# Mutations in a minibinder against a putative gamma-glutamylcyclotransferase

An arginine, set in a loop between a glycine and a valine, stands out in a site whose charged residues are mostly acidic. The site belongs to a putative gamma-glutamylcyclotransferase from seed plants, and the binder is an 82-residue miniprotein.

Target sequence: MAIGATSLQFHNVFVYGTLMADEVVNVLLNRVPPCSPAVLQGYRRHSIRGRVYPAIVPAENNSVNGKVIRDLTDYEMDLFDEFEDVEYVRTLEEVIVLGNETQQNGSDQLKAHTYVWADANDENLYGEWNFKEWKDVHMNDFLKMCESFIADFKELRVTRRVPIYETFFEHKP

Starting binder: MSFPFSFFSPGMSRERQEELMEDIKRVLREELRELGVDPFSEEFGDRYKRIVRELMREHGFVLIGPGAITPKSQRRVIEEIL

Here is the predicted structure of the unmutated complex.
């Protein structure tokens, strides 16, 4: 057959907040893809007034400890984009992957998408966000929100298969 | 309608939720009228999300997650302002 196989693209995402919890990833994706501890340089992680989840912004001589999640599909990336919504911008960065003990010689780098707070000068950013505190206090409520989100997301994807043109004409007065 | 957003709010009363929802509806109706766009368009959807998040903060609500405003909740609120 001359037609090439559909090329599956897989993506890496660096996560630094609520998505570091496997329970959250599992609710959203119905699986936990391969992941490793990782460091993103040149950013700092903050709390956000009015939110229980964190943000990162560029910051010289700072770094963020987190995870790289690998082998995400296009569908799963669309889901993360919708989940992070308008408050974050997806940015491609290099991260330092940790934890391969048989390779003694330092860091493995790889490119990963990460979600950077859209307004780097936002006055609502403050302090340092604490994962353990969030997990202890907020994770159960966060998981309920994730369940609601994924139910709506799946309905939205089904609706989007209908062309907007047809939907628009059916919604006439 | 029941309150459509996920928030962390020890002590936030039903009355405060109703106050927020009335404020949201008022602001969205004004915005929709001024813009003259399709309320289900991507353009209005983005404005909706910005407005709701800011009003929640102004009213002292703490959002649980970035996904706290779901597409279904957005559709429900838009349908109610029409």
């Amino acid at each position: 057959m001359a037609i090439g196989a559909t090329s599956l693209q897989f993506h890496n995402v660096f996560v630094y907040g609520t998505l570091m919890a496997d329970e959250v990833v599992n609710v959203l994706l119905n699986r936990v893809p391969p992941c490793s501890p990782a460091v993103l340089q040149g950013y700092r992680r903050h709390s956000i007034r009015g939110r229980v989840y964190p943000a990162i912004v560029p910051a010289e001589n700072n770094s963020v400890n987190g995870k790289v999640i690998r082998d995400l599909t296009d569908y799963e990336m669309d889901l993360f984009d919708e989940f992070e919504d308008v408050e974050y911008v997806r940015t491609l960065e290099e991260v330092i992957v940790l934890g391969n003990e048989t390779q003694q010689n330092g860091s493995d780098q790889l490119k990963a998408h990460t979600y950077v707070w859209a307004d780097a000068n936002d006055e609502n950013l403050y302090g340092e966000w604490n994962f353990k505190e969030w997990k202890d206090v907020h994770m159960n409520d966060f998981l309920k929100m994730c369940e609601s989100f994924i139910a709506d997301f799946k309905e939205l994807r089904v609706t989007r298969r209908v062309p907007i043109y047809e939907t628009f004409f059916e919604h006439k007065p | 309608m029941s309150f459509p957003f996920s928030f962390f709010s020890p002590g936030m009363s039903r009355e405060r939720q109703e106050e927020l929802m009335e404020d949201i509806k008022r602001v969205l109706r004004e915005e929709l009228r001024e813009l003259g766009v399709d309320p289900f368009s991507e353009e209005f959807g983005d404005r909706y999300k910005r407005i709701v998040r800011e009003l929640m903060r102004e009213h002292g609500f703490v959002l649980i997650g970035p996904g706290a405003i779901t597409p279904k909740s957005q559709r429900r609120v838009i349908e109610e302002i029409l």

All structures and binding effects here are inferred by computation, not observed in experiments.

That arginine is the target's Arg51. The binder's second helix faces it and the acidic Asp85 and Glu87, while the binder loop around positions 62 to 70 runs past it toward Phe142 and Met145. Mutations are always in the binder, and each trial is compared with the baseline, the best design so far.

## Trial 1: Phe8 to Tyr, Asp38 to Ala, Arg57 to Glu

These mutations are predicted to be very damaging. Tyr8 keeps the contact with target His138 and adds Val137, but Glu57 gives up the arginine's contact with Asn124, and Ala38 loses a marginal one with Phe168. The binder shifts, drawing its Lys49 off target Asp85 and Val86. No single mutation can be blamed.

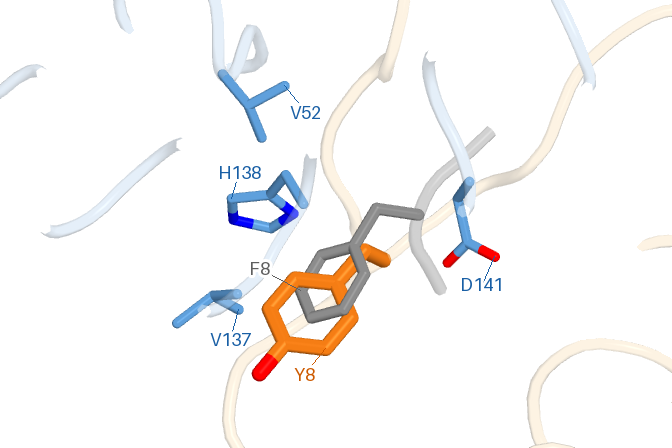
Phe8 to Tyr, with the old side chain gray, the new one orange, and target Val52, Val137, His138 and Asp141 blue. Throughout, dashed lines are the polar contacts of just the one model drawn; the text counts only contacts that most of the models share.

## Trial 2: Phe8 to His, Ile64 to Met

The pair comes out behind in the prediction. His8 no longer holds target His138, and Met64 trades Phe142 and Met145 for Val52. Either loss of nonpolar contact could contribute.

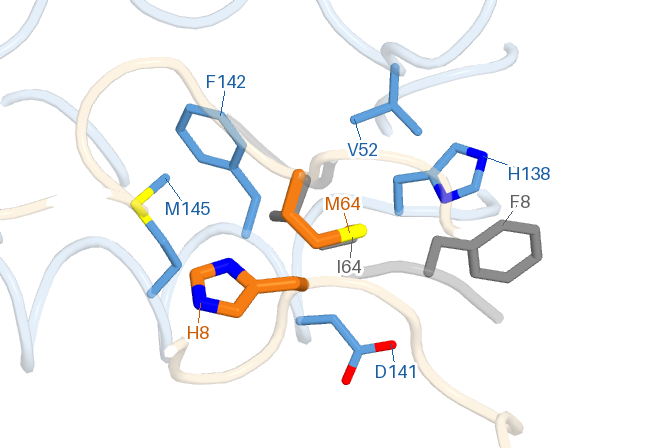
Ile64 to Met and Phe8 to His, with target His138, Phe142 and Met145.

## Trial 3: Phe61 to Tyr, Leu63 to Ser, Thr70 to Val

The prediction puts this variant far behind, with no reliable placement on the target. In the baseline, Phe61 grazes target Gly50, Leu63 forms backbone hydrogen bonds with Gly50 and Val52, and Thr70 hydrogen-bonds to Asp152. Serine may hold the loop's shape less well and valine lacks a hydroxyl, but neither effect is isolated.

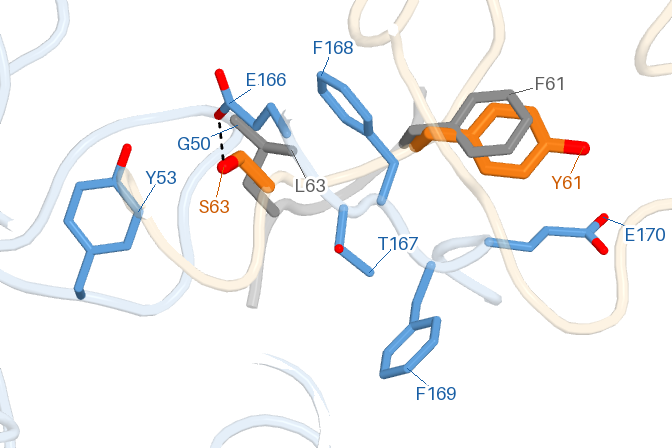
Leu63 to Ser and Phe61 to Tyr, near target Gly50, Tyr53 and Phe168.

## Trial 4: Arg57 to Lys

Lysine here is predicted to be damaging. It hydrogen-bonds to target Asn124, which arginine rests against, while binder Lys49 loses Val86. Since the charge is unchanged, arginine's reach or broad guanidinium group probably matters.

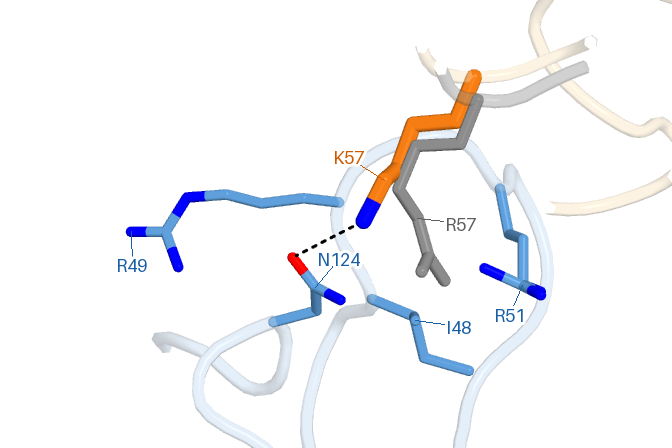
Arg57 to Lys, beside target Arg49, Arg51 and Asn124.

## Trial 5: Ile64 to Lys

This mutation is predicted to be severely damaging, and the complex cannot be modelled with confidence. Isoleucine sits against target Asp141, Phe142 and Met145. Despite the nearby aspartate, this largely nonpolar spot seems a poor home for a long, charged side chain.

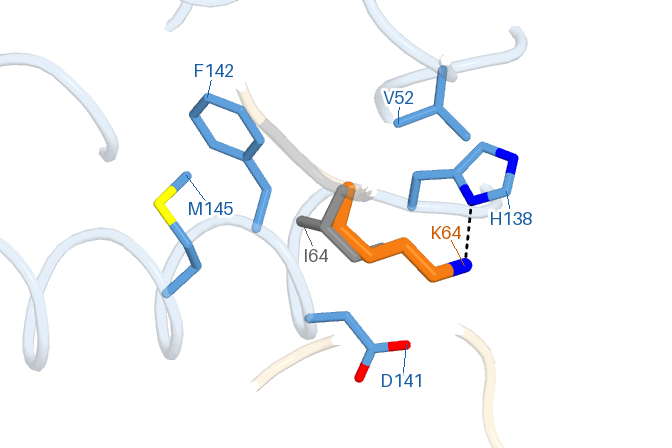
Ile64 to Lys, with target Asp141, Phe142 and Met145.

## Trial 6: Asp46 to Asn, Pro71 to Arg

Together these are predicted to be advantageous, and both enter the baseline. Arg71 keeps proline's contact with target Leu156 and adds a salt bridge to Glu82 and a backbone hydrogen bond with Asp152, although it lies near Arg160 and binder Thr70 loses its hydrogen bond. Asn46 settles against target Val86. Both mutations make the binder less negative, which plausibly suits this acidic surface.

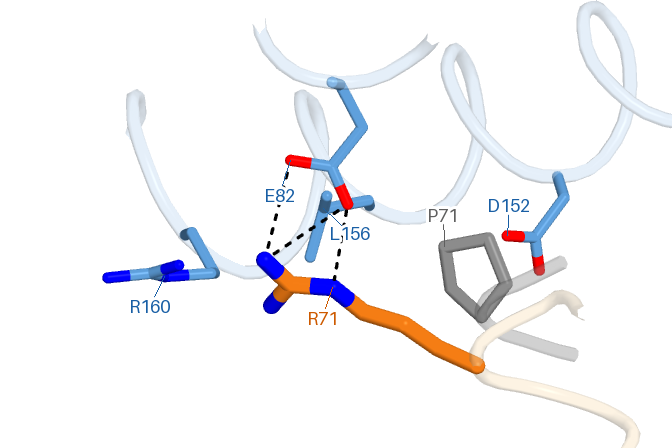
Pro71 to Arg, among target Glu82, Asp152, Leu156 and Arg160.

## Trial 7: Glu42 to Asp, Lys49 to Thr, Ile69 to Val

This set falls behind in the prediction. Thr49 replaces lysine's salt bridge to target Asp85 with a hydrogen bond and leaves Val86. Neither Asp42 nor Val69 holds the target. Binder Arg71 also loses Glu82 and Leu156, and Gly67 its backbone bond to Phe83, so the cost may be spread widely.

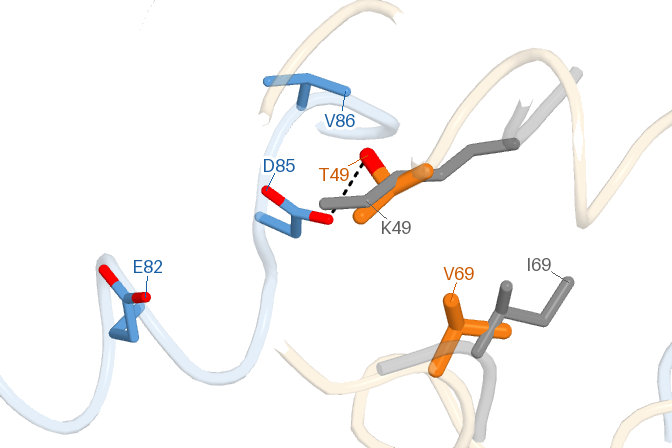
Lys49 to Thr and Ile69 to Val, with target Glu82, Asp85 and Val86.

## Trial 8: Gly65 to Ile, Pro66 to Phe, Thr70 to Tyr

Heavy damage is predicted, and no dependable binding arrangement emerges. In the baseline, Gly65 skims target Tyr53, Phe142 and Met145, Pro66 nestles against Tyr53, Phe83 and Glu84, and Thr70 touches Asp152. The larger replacements may crowd the site or distort the glycine-proline bend.

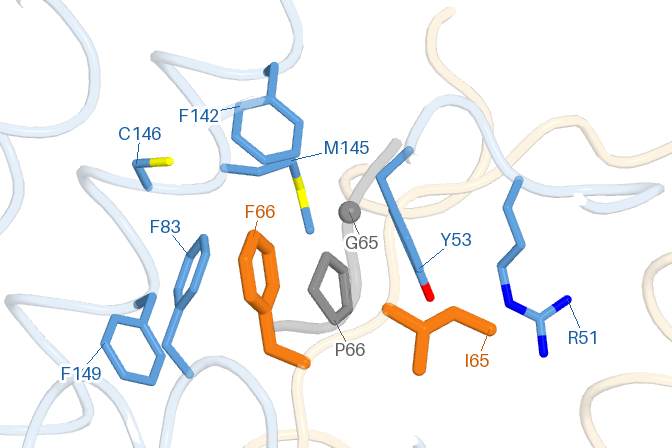
Pro66 to Phe and Gly65 to Ile, near target Tyr53, Phe83, Phe142 and Met145.

## Trial 9: Val62 to Met, Leu63 to Val, Lys72 to Asn

The combination is predicted to be tolerated, without gain, so the baseline stays. Met62 adds target Val52, and Val63 adds Tyr53 while preserving the backbone bonds to Gly50 and Val52. Asn72 keeps its backbone bond with Asp152 but drops the Glu155 salt bridge, and the binder's second helix loses contact with Val86. Gains and losses may cancel.

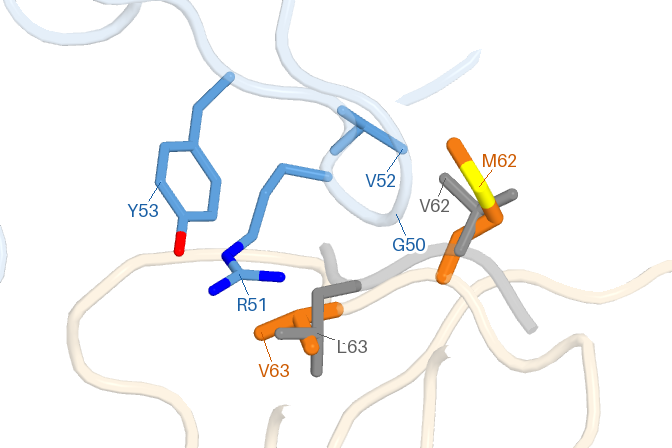
Leu63 to Val and Val62 to Met, along target Gly50, Arg51, Val52 and Tyr53.

## Trial 10: Lys49 to Tyr, Thr70 to Tyr, Arg71 to Asn

This variant comes out far behind in the prediction, and its position on the target is uncertain. It removes the charges that pair with target Asp85 and Glu82 and puts a bulky ring where threonine meets Asp152. Any of these could be responsible.

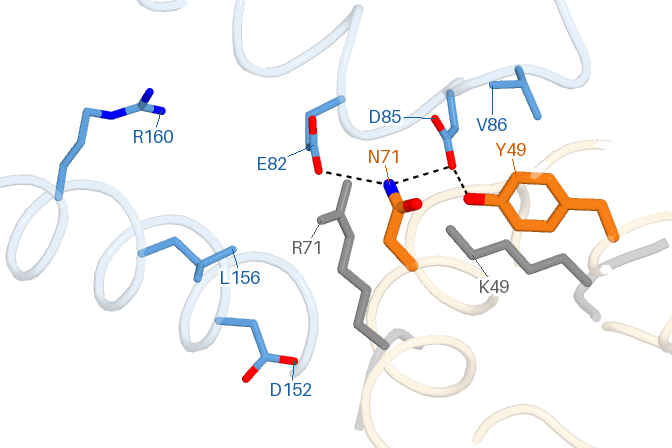
Arg71 to Asn and Lys49 to Tyr, with target Glu82, Asp85, Val86 and Leu156.

## Trial 11: Arg53 to Lys

Lysine comes out ahead in the prediction and joins the baseline. It retains the salt bridges to target Asp85 and Glu87 but, unlike arginine, does not press against the like-charged Arg51. Reduced repulsion is a likely reason. Nearby, binder Leu63 gains Tyr53, and Pro66 takes over contact with Phe142 from Ile64.

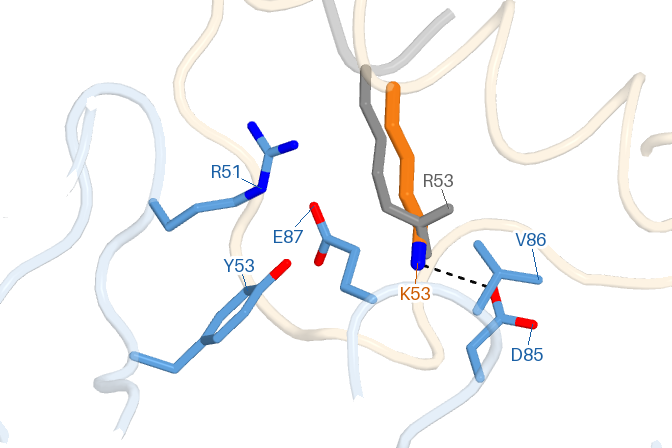
Arg53 to Lys, with target Arg51, Asp85 and Glu87.

## Trial 12: Lys49 to Arg, Arg50 to Leu, Val62 to Met

These mutations are predicted to be advantageous, and all are carried forward. Binder Arg49 keeps the salt bridge to target Asp85, though not lysine's to Glu82. Leu50 offers Val86 a fully nonpolar partner, and Met62 extends to Val52. Binder Lys53 also gains a backbone hydrogen bond with target Arg51. Better hydrophobic packing may help, but the credit cannot be divided.

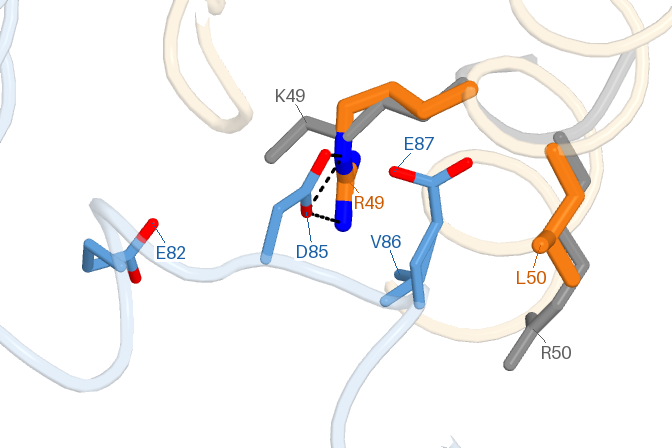
Lys49 to Arg and Arg50 to Leu, facing target Glu82, Asp85, Val86 and Glu87.

## Trial 13: Ile64 to Val

Valine is predicted to be tolerated, with no real change, and the baseline keeps isoleucine. Contacts with target Asp141 and Phe142 persist, while both this position and binder Ser6 lose Met145. A compact, branched side chain seems to matter more here than reaching that methionine.

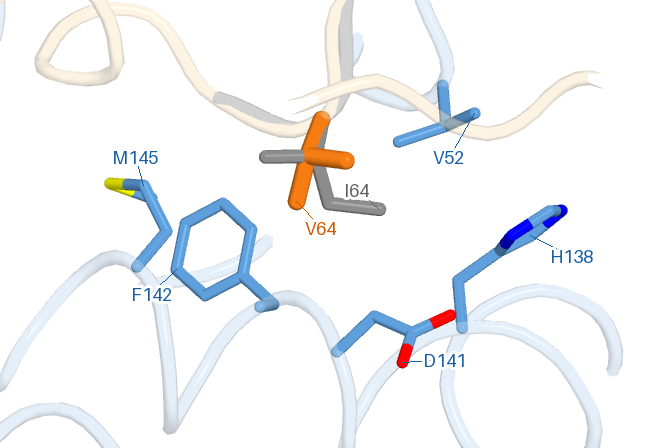
Ile64 to Val, beside target Asp141, Phe142 and Met145.

## Trial 14: Ile64 to Phe, Pro66 to His

The prediction places this pair far behind. Phe64 abandons target Asp141, Phe142 and Met145 for Val52. His66 keeps proline's partners and adds a hydrogen bond to Tyr88, but binder Gly67 loses its backbone bond to Phe83, and Phe8 leaves His138. The rings may gain contacts at the expense of the loop's fit.

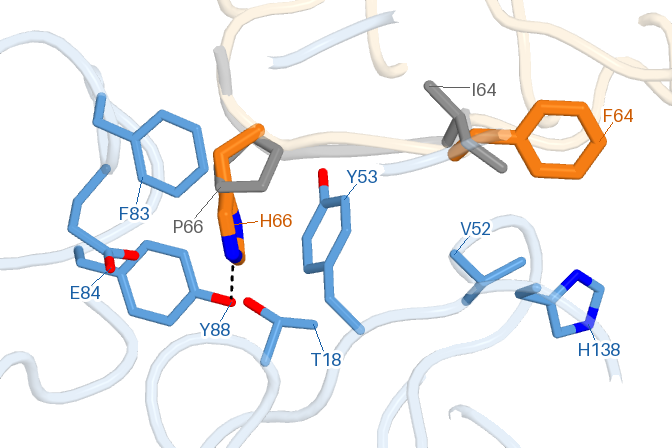
Pro66 to His and Ile64 to Phe, with target Val52, Tyr53, Phe83 and Tyr88.

## Trial 15: Ile64 to Val, Ala68 to Pro, Lys72 to Gln

This combination is predicted to be very damaging. Val64 again holds target Asp141 and Phe142, and Pro68 meets Phe149 where alanine brushes Met145, but Gln72 loses the backbone bond with Asp152 and the binder shifts. Since valine alone is tolerated, suspicion falls on the other mutations or their combination with it.

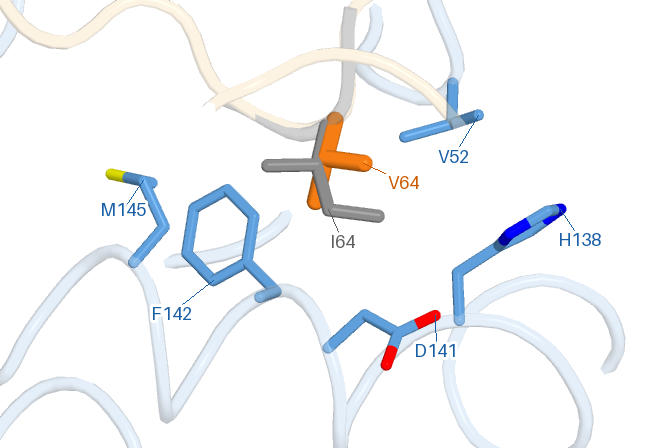
Ile64 to Val, with target Val52, Asp141, Phe142 and Met145.

## Trial 16: Arg57 to Leu

Leucine comes out far behind in the prediction. In the baseline, arginine hydrogen-bonds to the backbone of target Arg49 and leans on Asn124, whereas leucine only grazes them. Binder Lys53 also loses its bond with target Arg51. As with lysine, arginine's length and hydrogen-bonding geometry appear hard to replace.

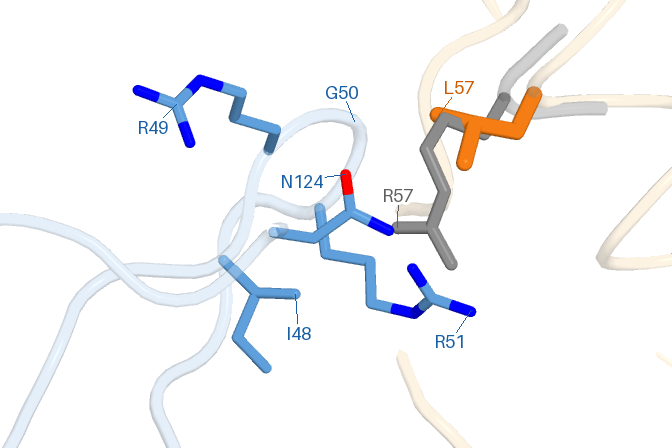
Arg57 to Leu, near target Arg49, Gly50, Arg51 and Asn124.

## The best design

The design from trial 12 is best overall, predicted to be far ahead of the start, with a confidently modelled interface. It carries Asp46 to Asn, Lys49 to Arg, Arg50 to Leu, Arg53 to Lys, Val62 to Met and Pro71 to Arg.

Final binder: MSFPFSFFSPGMSRERQEELMEDIKRVLREELRELGVDPFSEEFGNRYRLIVKELMREHGFMLIGPGAITRKSQRRVIEEIL

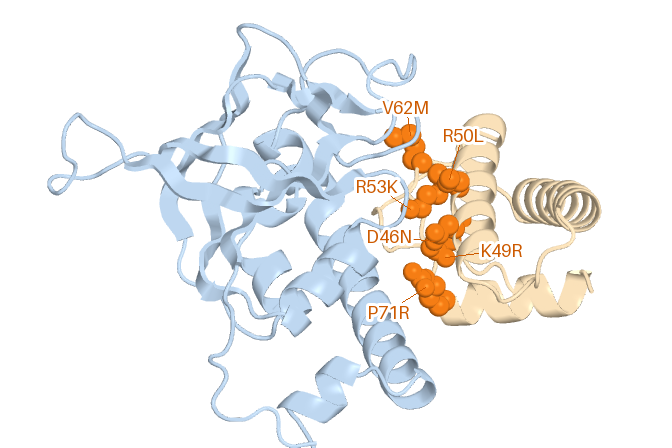
The final complex, with the target pale blue, the binder pale orange and side chains that differ from the start as orange spheres.

## What this target wants

The predictions favor a close-fitting loop with backbone hydrogen bonds from binder position 63 to target Gly50 and Val52, and from Gly67 to Phe83. They favor leucine or valine at 63, isoleucine or valine at 64 against Phe142, and the original Gly65 and Pro66.

Around that loop, they favor positive charges at binder positions 49, 53 and 71, facing target Asp85, Glu87 and Glu82. Beside target Arg51 the choice is specific: lysine at 53, arginine at 57. Leu50 and Met62 supply nonpolar contact with target Val86 and Val52, though their support comes only from combined mutations.

The predictions argue against lysine at 64 and against replacing Arg57. Less certainly, they also disfavor bulky residues at 64 to 66 or 70, and removing the charges that meet the target's acidic side chains.